A tyrosine on a strand, next to a run of glycines and alanines, marks this site on the CHRD domain-containing protein from Pseudomonadota. The binder is a nanobody, and residues are numbered sequentially along each chain, not by an antibody scheme. Every structure and binding change described here is a computational prediction, not an observation.

Target sequence: MRMRTLFSMLALTVAAPAAAQTAAPMNPGQAIEAVAASKTGAVEGVFEFVVASAGAGGFSVYLNSAANYRDPGNLTIELHSAAIAALKQKLGGYPEDLLTGKRVRVKGIARRVPVGAHFQTRIAVDSVAQIEILG

Starting nanobody: QVQLVESGGGLVQAGGSLRLSCGASGTIADIITEGWYRQASGKQRELVASIDSDGNPGYADSVKGRFTISRDNAKNTVYLQMNSLKPEDTAVYYCKALEDGDSGFKDYWGQGTQVTVSS

A model of the two together, with the target as the first chain:
Amino acid sequence: MRMRTLFSMLALTVAAPAAAQTAAPMNPGQAIEAVAASKTGAVEGVFEFVVASAGAGGFSVYLNSAANYRDPGNLTIELHSAAIAALKQKLGGYPEDLLTGKRVRVKGIARRVPVGAHFQTRIAVDSVAQIEILG
Amino acid sequence: QVQLVESGGGLVQAGGSLRLSCGASGTIADIITEGWYRQASGKQRELVASIDSDGNPGYADSVKGRFTISRDNAKNTVYLQMNSLKPEDTAVYYCKALEDGDSGFKDYWGQGTQVTVSS
């Protein structure tokens, strides 16, 4: 007598897609070295540091990685109006008052910019989507 | 101590023009931003116009198209050209410089100049 063959359902485990990898964030020293090595004076990337000092000037907010901006290791985030407005809503206060001592991660372009007789390496932030506050 | 000094204020009829100047009594080494603020009687001080170290200007919505900020680096002087003046522009106008220096950020303020726009 014939035995019935049972077809087992093949369970396909669908692996979740791997999260898109981002490049490891540059610290201020790495960012400055990369800008110095760049032929255009500009480097696109992801950058991360603890805000050592912050100030508002005109329609911009400046976040430094060092207390002394002339420190050769200083990296500056320049927040523009749309980013400031969105951060103010998110933080419940002014970014320049609330971000000192916070770790920030920013996606953008680091450029060498003249300031008086010196240079800063700056990252312009036009959108809150470019910046994340890690704590 | 460096002082900022405003000049060019006064009384003007509506529709008129004034040019404000802001000079310094000495050198501020590392100015990152300069700006003009105004304070009307009984109001909070508000930012009117700014200019960054690259010469890029910014304006409050209430003055766009009427006011122009500029800097003469040779004279170390910042100007505010005010055209099409309105009674609502009546205020004390202050210049400010933000220094990003060795001890962190520092503000320098002028003493102000009165602008009065008559109807």

That tyrosine is the target's Y62. In the starting model, the binder's CDR1 and CDR3 converge on it and reach the target's loop at Y69 and R70, while framework L47 and CDR2 S50 rest on the target's G58 and F59. Each variant is compared with the parent sequence, the best design up to that point. Changes always refer to the binder.

## Positions 53 and 105

What does S53->A + F105->Y do to predicted affinity? It lowers it sharply, leaving no reliable pose. In the parent sequence, CDR2 S53 hydrogen-bonds to the backbone of the target's P114, and CDR3 F105 lies against the target's S53, A54, G55, Y62 and N64. One change removes a hydroxyl and the other adds one in snug surroundings, so either could be responsible.

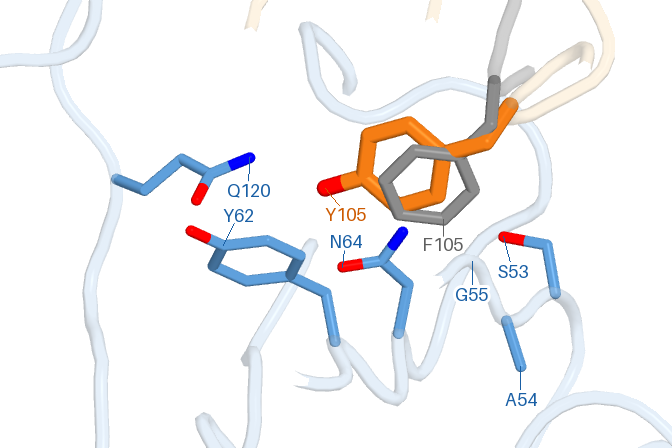
F105->Y beside the target's S53, A54, G55, Y62 and N64, with the old side chain gray, the new one orange and target residues blue. Only one of the repeated predictions is pictured each time, with dashes for its possible hydrogen bonds; the description keeps to bonds found in a majority of the models.

## Positions 33 and 100

True or false: T33->Y + D100->V is expected to favor binding. False; it strongly disfavors it, and no dependable complex emerges. CDR1 T33 touches the target's G57 and hydrogen-bonds to Y62, while CDR3 D100 bonds to the target's N64 and Q120. Tyrosine may be too bulky beside G57, and valine's side chain cannot form hydrogen bonds.

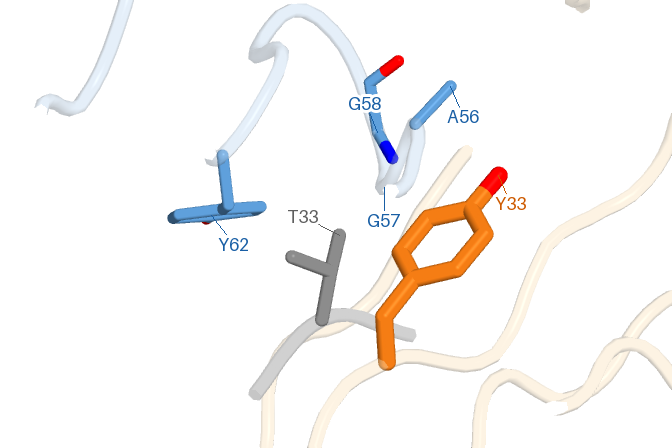
T33->Y near the target's A56, G57, G58 and Y62.

## Positions 32 and 33

Can you tell me whether I32->F + T33->D improves or worsens modelled binding? It improves it greatly, and this variant becomes the parent sequence. In CDR1, I32 lies against the target's Y62 and R122, whereas F32 concentrates on Y62, ring against ring. D33 keeps threonine's contact with G57 but hydrogen-bonds to the target's G58 backbone instead of Y62.

The pose also shifts: binder A60 meets the target's F59, D102 bonds to the target's N68, and the F105 backbone bonds to the target's S53. The gain may come from this overall reseating, and neither change can claim it alone.

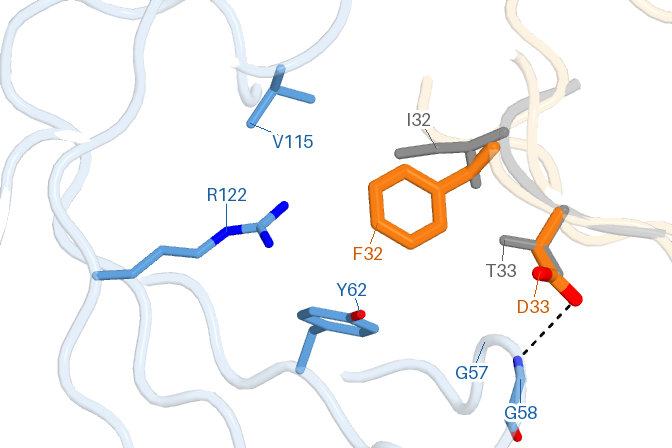
I32->F + T33->D near the target's G57, G58, Y62 and R122, with the old binder laid onto the new pose.

## Position 101

Would G101->L be preferred over the parent sequence? No, the parent is predicted to bind far better, and the variant finds no convincing pose. G101 in CDR3 only grazes the target's A67 and N68, so lost contacts explain little. The loop may need a backbone shape that glycine adopts easily.

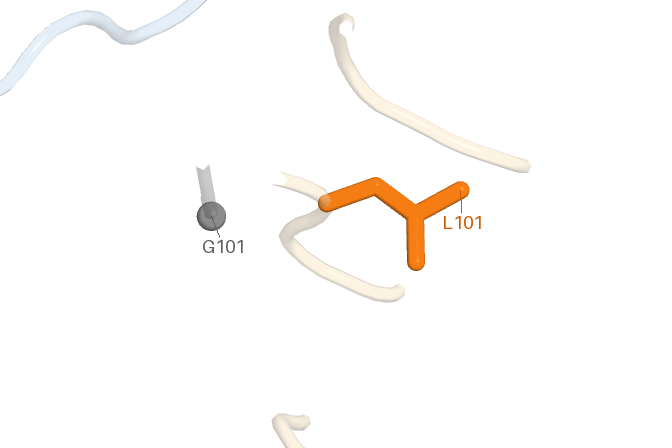
G101->L, with no target residue close enough to be drawn.

## Positions 32 and 98

What does F32->E + L98->D do to computed affinity? It lowers it steeply, and the model cannot place the binder with confidence. F32 rests on the target's Y62, and CDR3 L98 skims the target's G55, A56 and G57. Two carboxylates replace hydrophobic groups, probably a costly exchange against these uncharged residues.

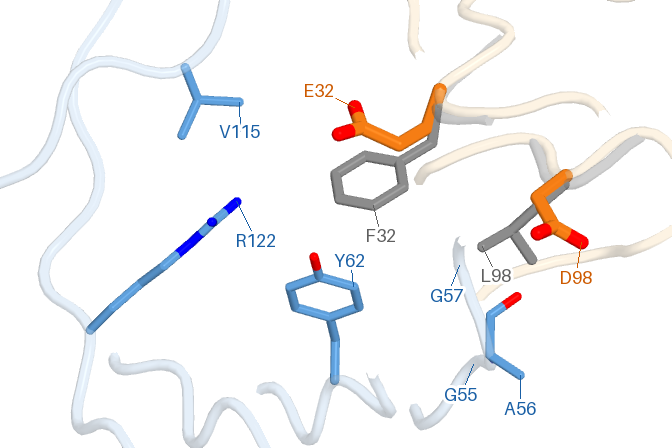
F32->E + L98->D near the target's G55, A56, G57 and Y62, with the variant laid onto the earlier pose.

## Positions 98 and 101

True or false: L98->P + G101->D should favor binding in the model. False; it heavily disfavors it, with no trustworthy pose. Both CDR3 residues make only light contact, L98 with the target's G55 to G57 and G101 with its A67 and N68. Adding proline and removing glycine both restrict the backbone, which may distort the loop.

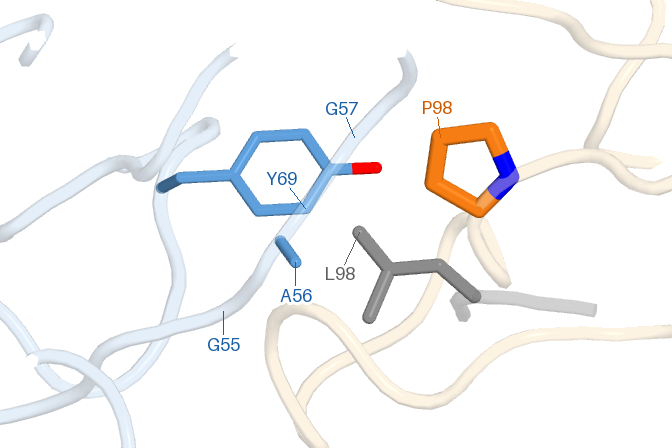
L98->P near the target's G55, A56, G57 and Y69.

## Positions 104 and 105

Does G104->Q + F105->L improve or worsen predicted binding? It worsens it greatly, and no clear binding mode remains. In CDR3, G104 makes a backbone-to-backbone hydrogen bond with the target's A67, and F105 covers the target's A54, G55, Y62 and N64. Glutamine could disturb that close approach, while leucine offers less surface than the ring.

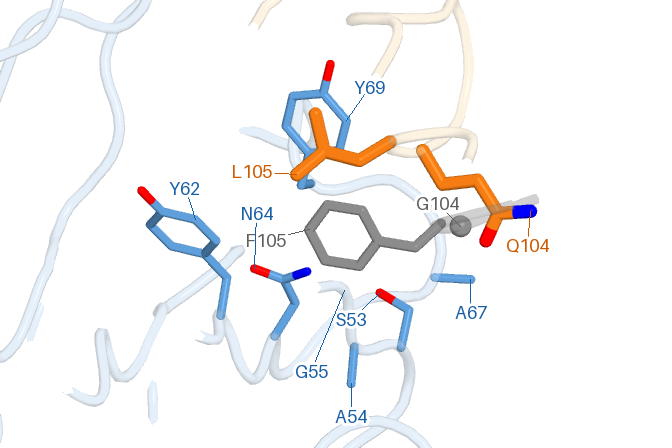
G104->Q + F105->L near the target's A54, G55, Y62, N64 and A67.

## Position 105

Would F105->L alone be preferred for engaging the target? No, the parent sequence is modelled to bind far better. Again there is no reliable pose, so this change suffices to undo the complex. Hydrophobicity is apparently not enough: the target's shallow patch around A54, G55 and Y62 seems to need a broad, flat ring.

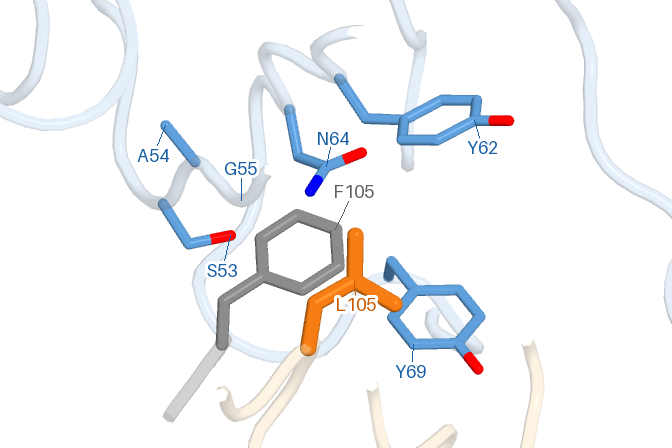
F105->L beside the target's S53, A54, G55, Y62 and N64.

## Position 98

What does L98->H do to expected affinity? It lowers it severely, leaving the binder's placement uncertain. Leucine's faint contact with the target's G55 to G57 hardly explains so large an effect. Its nonpolar shape may support CDR3 in a way that a polar ring cannot.

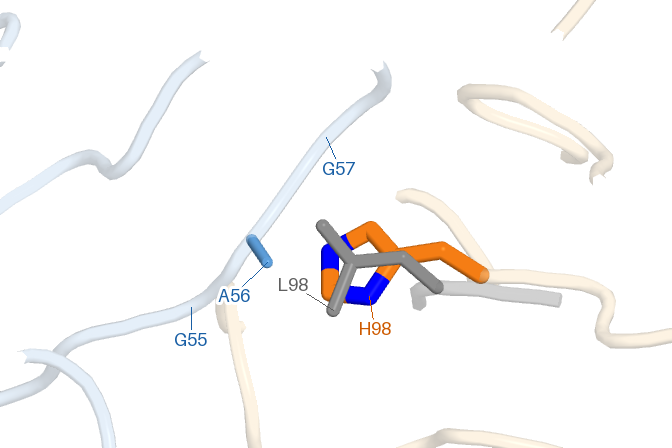
L98->H near the target's G55, A56 and G57.

## Position 32

True or false: F32->N is predicted to favor binding. False; it strongly disfavors it, although a pose survives. N32 still touches the target's Y62 and adds a hydrogen bond to R122, while binder D30 and D33 gain bonds to the target's Y69 and Y62.

However, the binder loses its contacts from D33 to G58, A60 to F59 and the F105 backbone to the target's S53. All arrived with the earlier shift, suggesting that the phenylalanine helps hold that pose and that new hydrogen bonds do not make up for it.

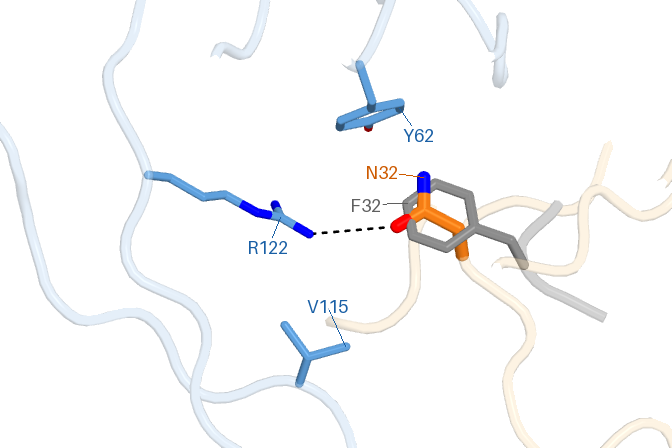
F32->N beside the target's Y62, V115 and R122.

## Position 102

Can you tell me whether D102->Y improves or worsens computed binding? It worsens it by a wide margin. CDR3 D102 hydrogen-bonds to the target's N68 and forms a salt bridge with R70, whereas tyrosine merely brushes A67 and N68. A short acidic side chain appears to suit this polar, positively charged spot.

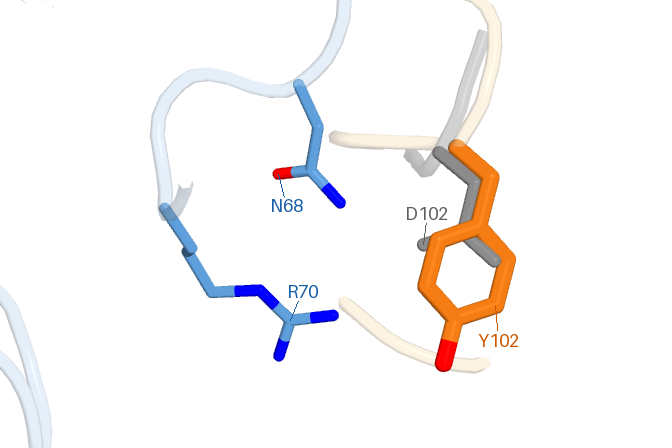
D102->Y near the target's N68 and R70.

## Position 96

Would K96->Y be preferred over the parent sequence? No, the parent is expected to bind much better, and the variant has no settled pose. K96, at the base of CDR3, hydrogen-bonds to the backbone of the target's A56. A rigid ring probably cannot reproduce the reach of lysine's flexible, amine-tipped chain.

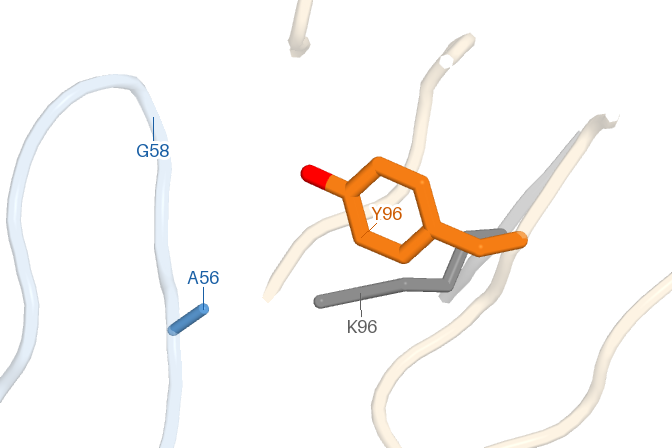
K96->Y near the target's A56 and G58.

## Larger rings at 32 and 98

What does F32->W + L98->F do to modelled affinity? It cuts it sharply, with no credible complex. In the parent sequence, F32 sits on the target's Y62 and L98 lightly meets G55 to G57. Both replacements are hydrophobic but bigger, so crowding is plausible, at either position or both.

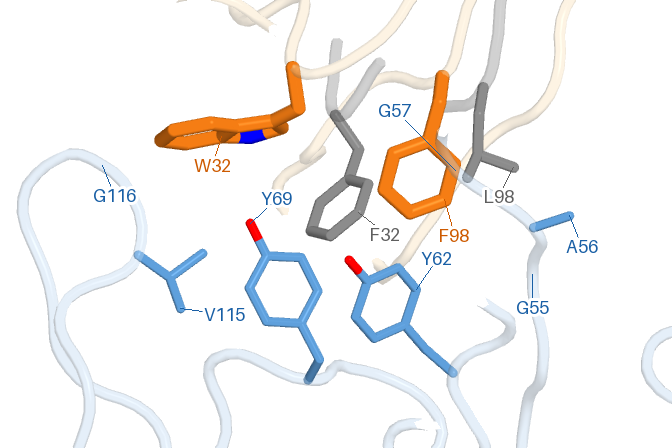
F32->W + L98->F near the target's G55, A56, G57, Y62 and Y69.

## Position 30

True or false: D30->N is computed to favor binding. True, and this variant becomes the parent sequence. CDR1 D30 forms a salt bridge with the target's R70, while N30 has no lasting target contact, so the contacts do not explain the gain. Binder D102 already pairs with R70, and removing a nearby negative charge may ease repulsion within the binder.

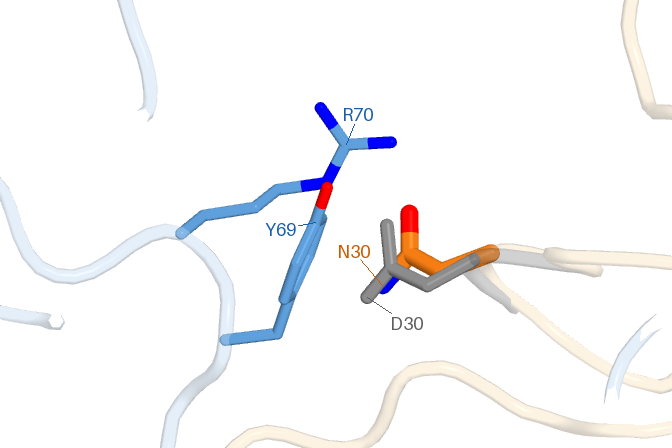
D30->N near the target's Y69 and R70.

## Positions 50 and 96

Does S50->G + K96->M improve or worsen predicted binding? It worsens it greatly, and the pose becomes unreliable. CDR2 S50 only skims the target's G58 and F59, while K96 bonds to the A56 backbone. Methionine lacks the amine for that bond, which fits the K96->Y result, though the glycine may contribute too.

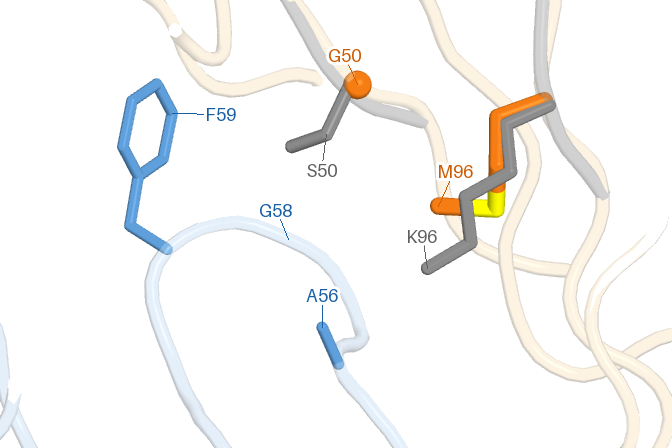
S50->G + K96->M near the target's A56, G58 and F59, with the variant laid onto the earlier pose.

## Positions 32 and 100

Would F32->Y + D100->N be preferred for engaging the target? No, the parent sequence is predicted to bind better. There, F32 touches the target's Y62 and Y69, and D100 rests on Y69 and forms a salt bridge with R70. Y32 adds a hydrogen bond to Y62 but leaves Y69, and N100 keeps only Y69.

Binder F105 also loses Y69. New contacts from binder R45 to the target's Y94 and from the D102 backbone to N68 do not compensate. Looser packing around Y69 may be the cost, but the two changes cannot be separated.

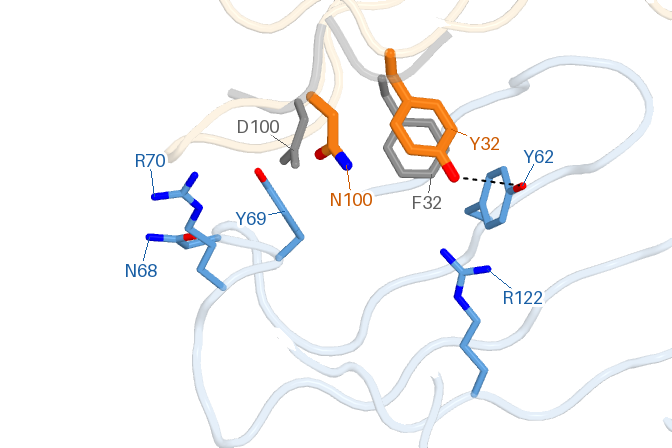
F32->Y + D100->N near the target's Y62, N68, Y69, R70 and R122.

## Positions 50 and 100

What does S50->H + D100->A do to predicted affinity? It raises it, and both changes enter the parent sequence. H50 presses against the target's G58 and F59, which serine hardly reaches. A100 gives up the salt bridge to the target's R70 but stays on Y69 and hydrogen-bonds to R70 through its backbone.

Binder N30 now touches R70, while A60 leaves F59. Fuller packing at 50 or less charge at 100 could explain the gain; either way, this salt bridge appears dispensable.

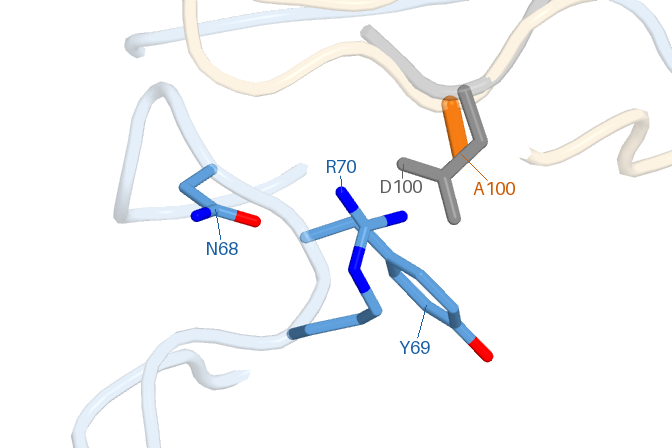
D100->A beside the target's N68, Y69 and R70.

## Positions 100 and 104

True or false: A100->V + G104->W is expected to favor binding. False; it strongly disfavors it, and no firm pose is found. A100 and G104 both hydrogen-bond through their backbones, to the target's R70 and A67 respectively. Larger side chains may prevent such close approaches.

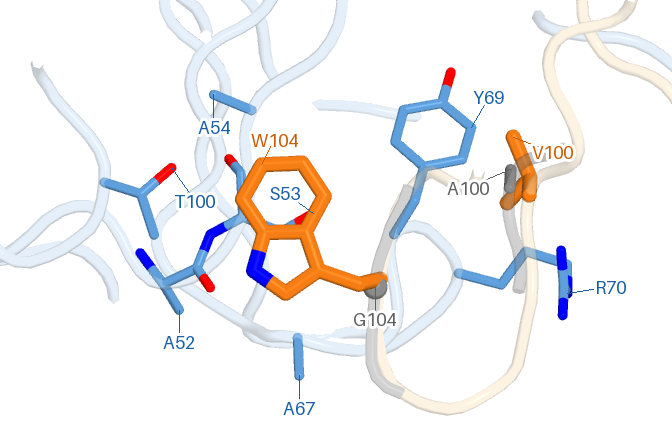
A100->V + G104->W near the target's A67, Y69 and R70, with the variant laid onto the earlier pose.

## What this target wants

The best design carries D30->N + I32->F + T33->D + S50->H + D100->A. It has a confidently modelled interface and is predicted to bind far better than the starting nanobody.

Final sequence: QVQLVESGGGLVQAGGSLRLSCGASGTIANIFDEGWYRQASGKQRELVAHIDSDGNPGYADSVKGRFTISRDNAKNTVYLQMNSLKPEDTAVYYCKALEAGDSGFKDYWGQGTQVTVSS

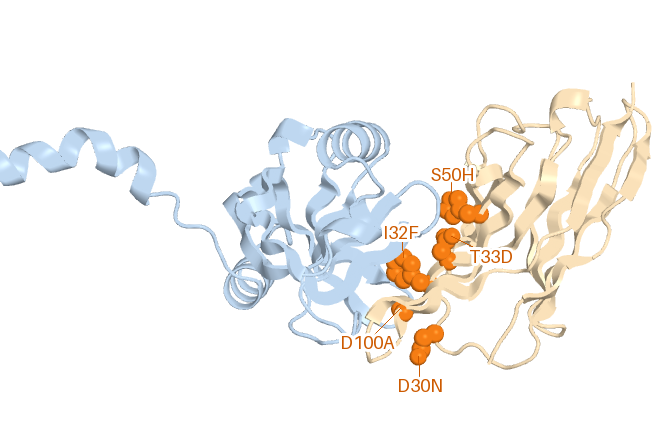
The final complex, with the target pale blue, the binder pale orange and side chains that differ from the start as orange spheres.

The predictions favor phenylalanines at binder positions 32 and 105, both against the target's Y62 and Y69. Along the target's small-residue stretch, they favor side chains that bond to exposed backbone, K96 to A56 and D33 to G58, with leucine kept at 98. Binder L47 and H50 cover the target's G58 and F59.

At the target's loop from A67 to R70, they favor an aspartate at binder position 102, neutral N30 and A100 nearby, and glycines at 101 and 104. Support for D33, H50, A100 and G104 comes only from paired changes.

The predictions argue against replacing either phenylalanine, losing the amine at 96 or the acid at 102, and adding bulk to the compact CDR3 loop. Light contact, as at 98 and 101, does not mean a position is free to change.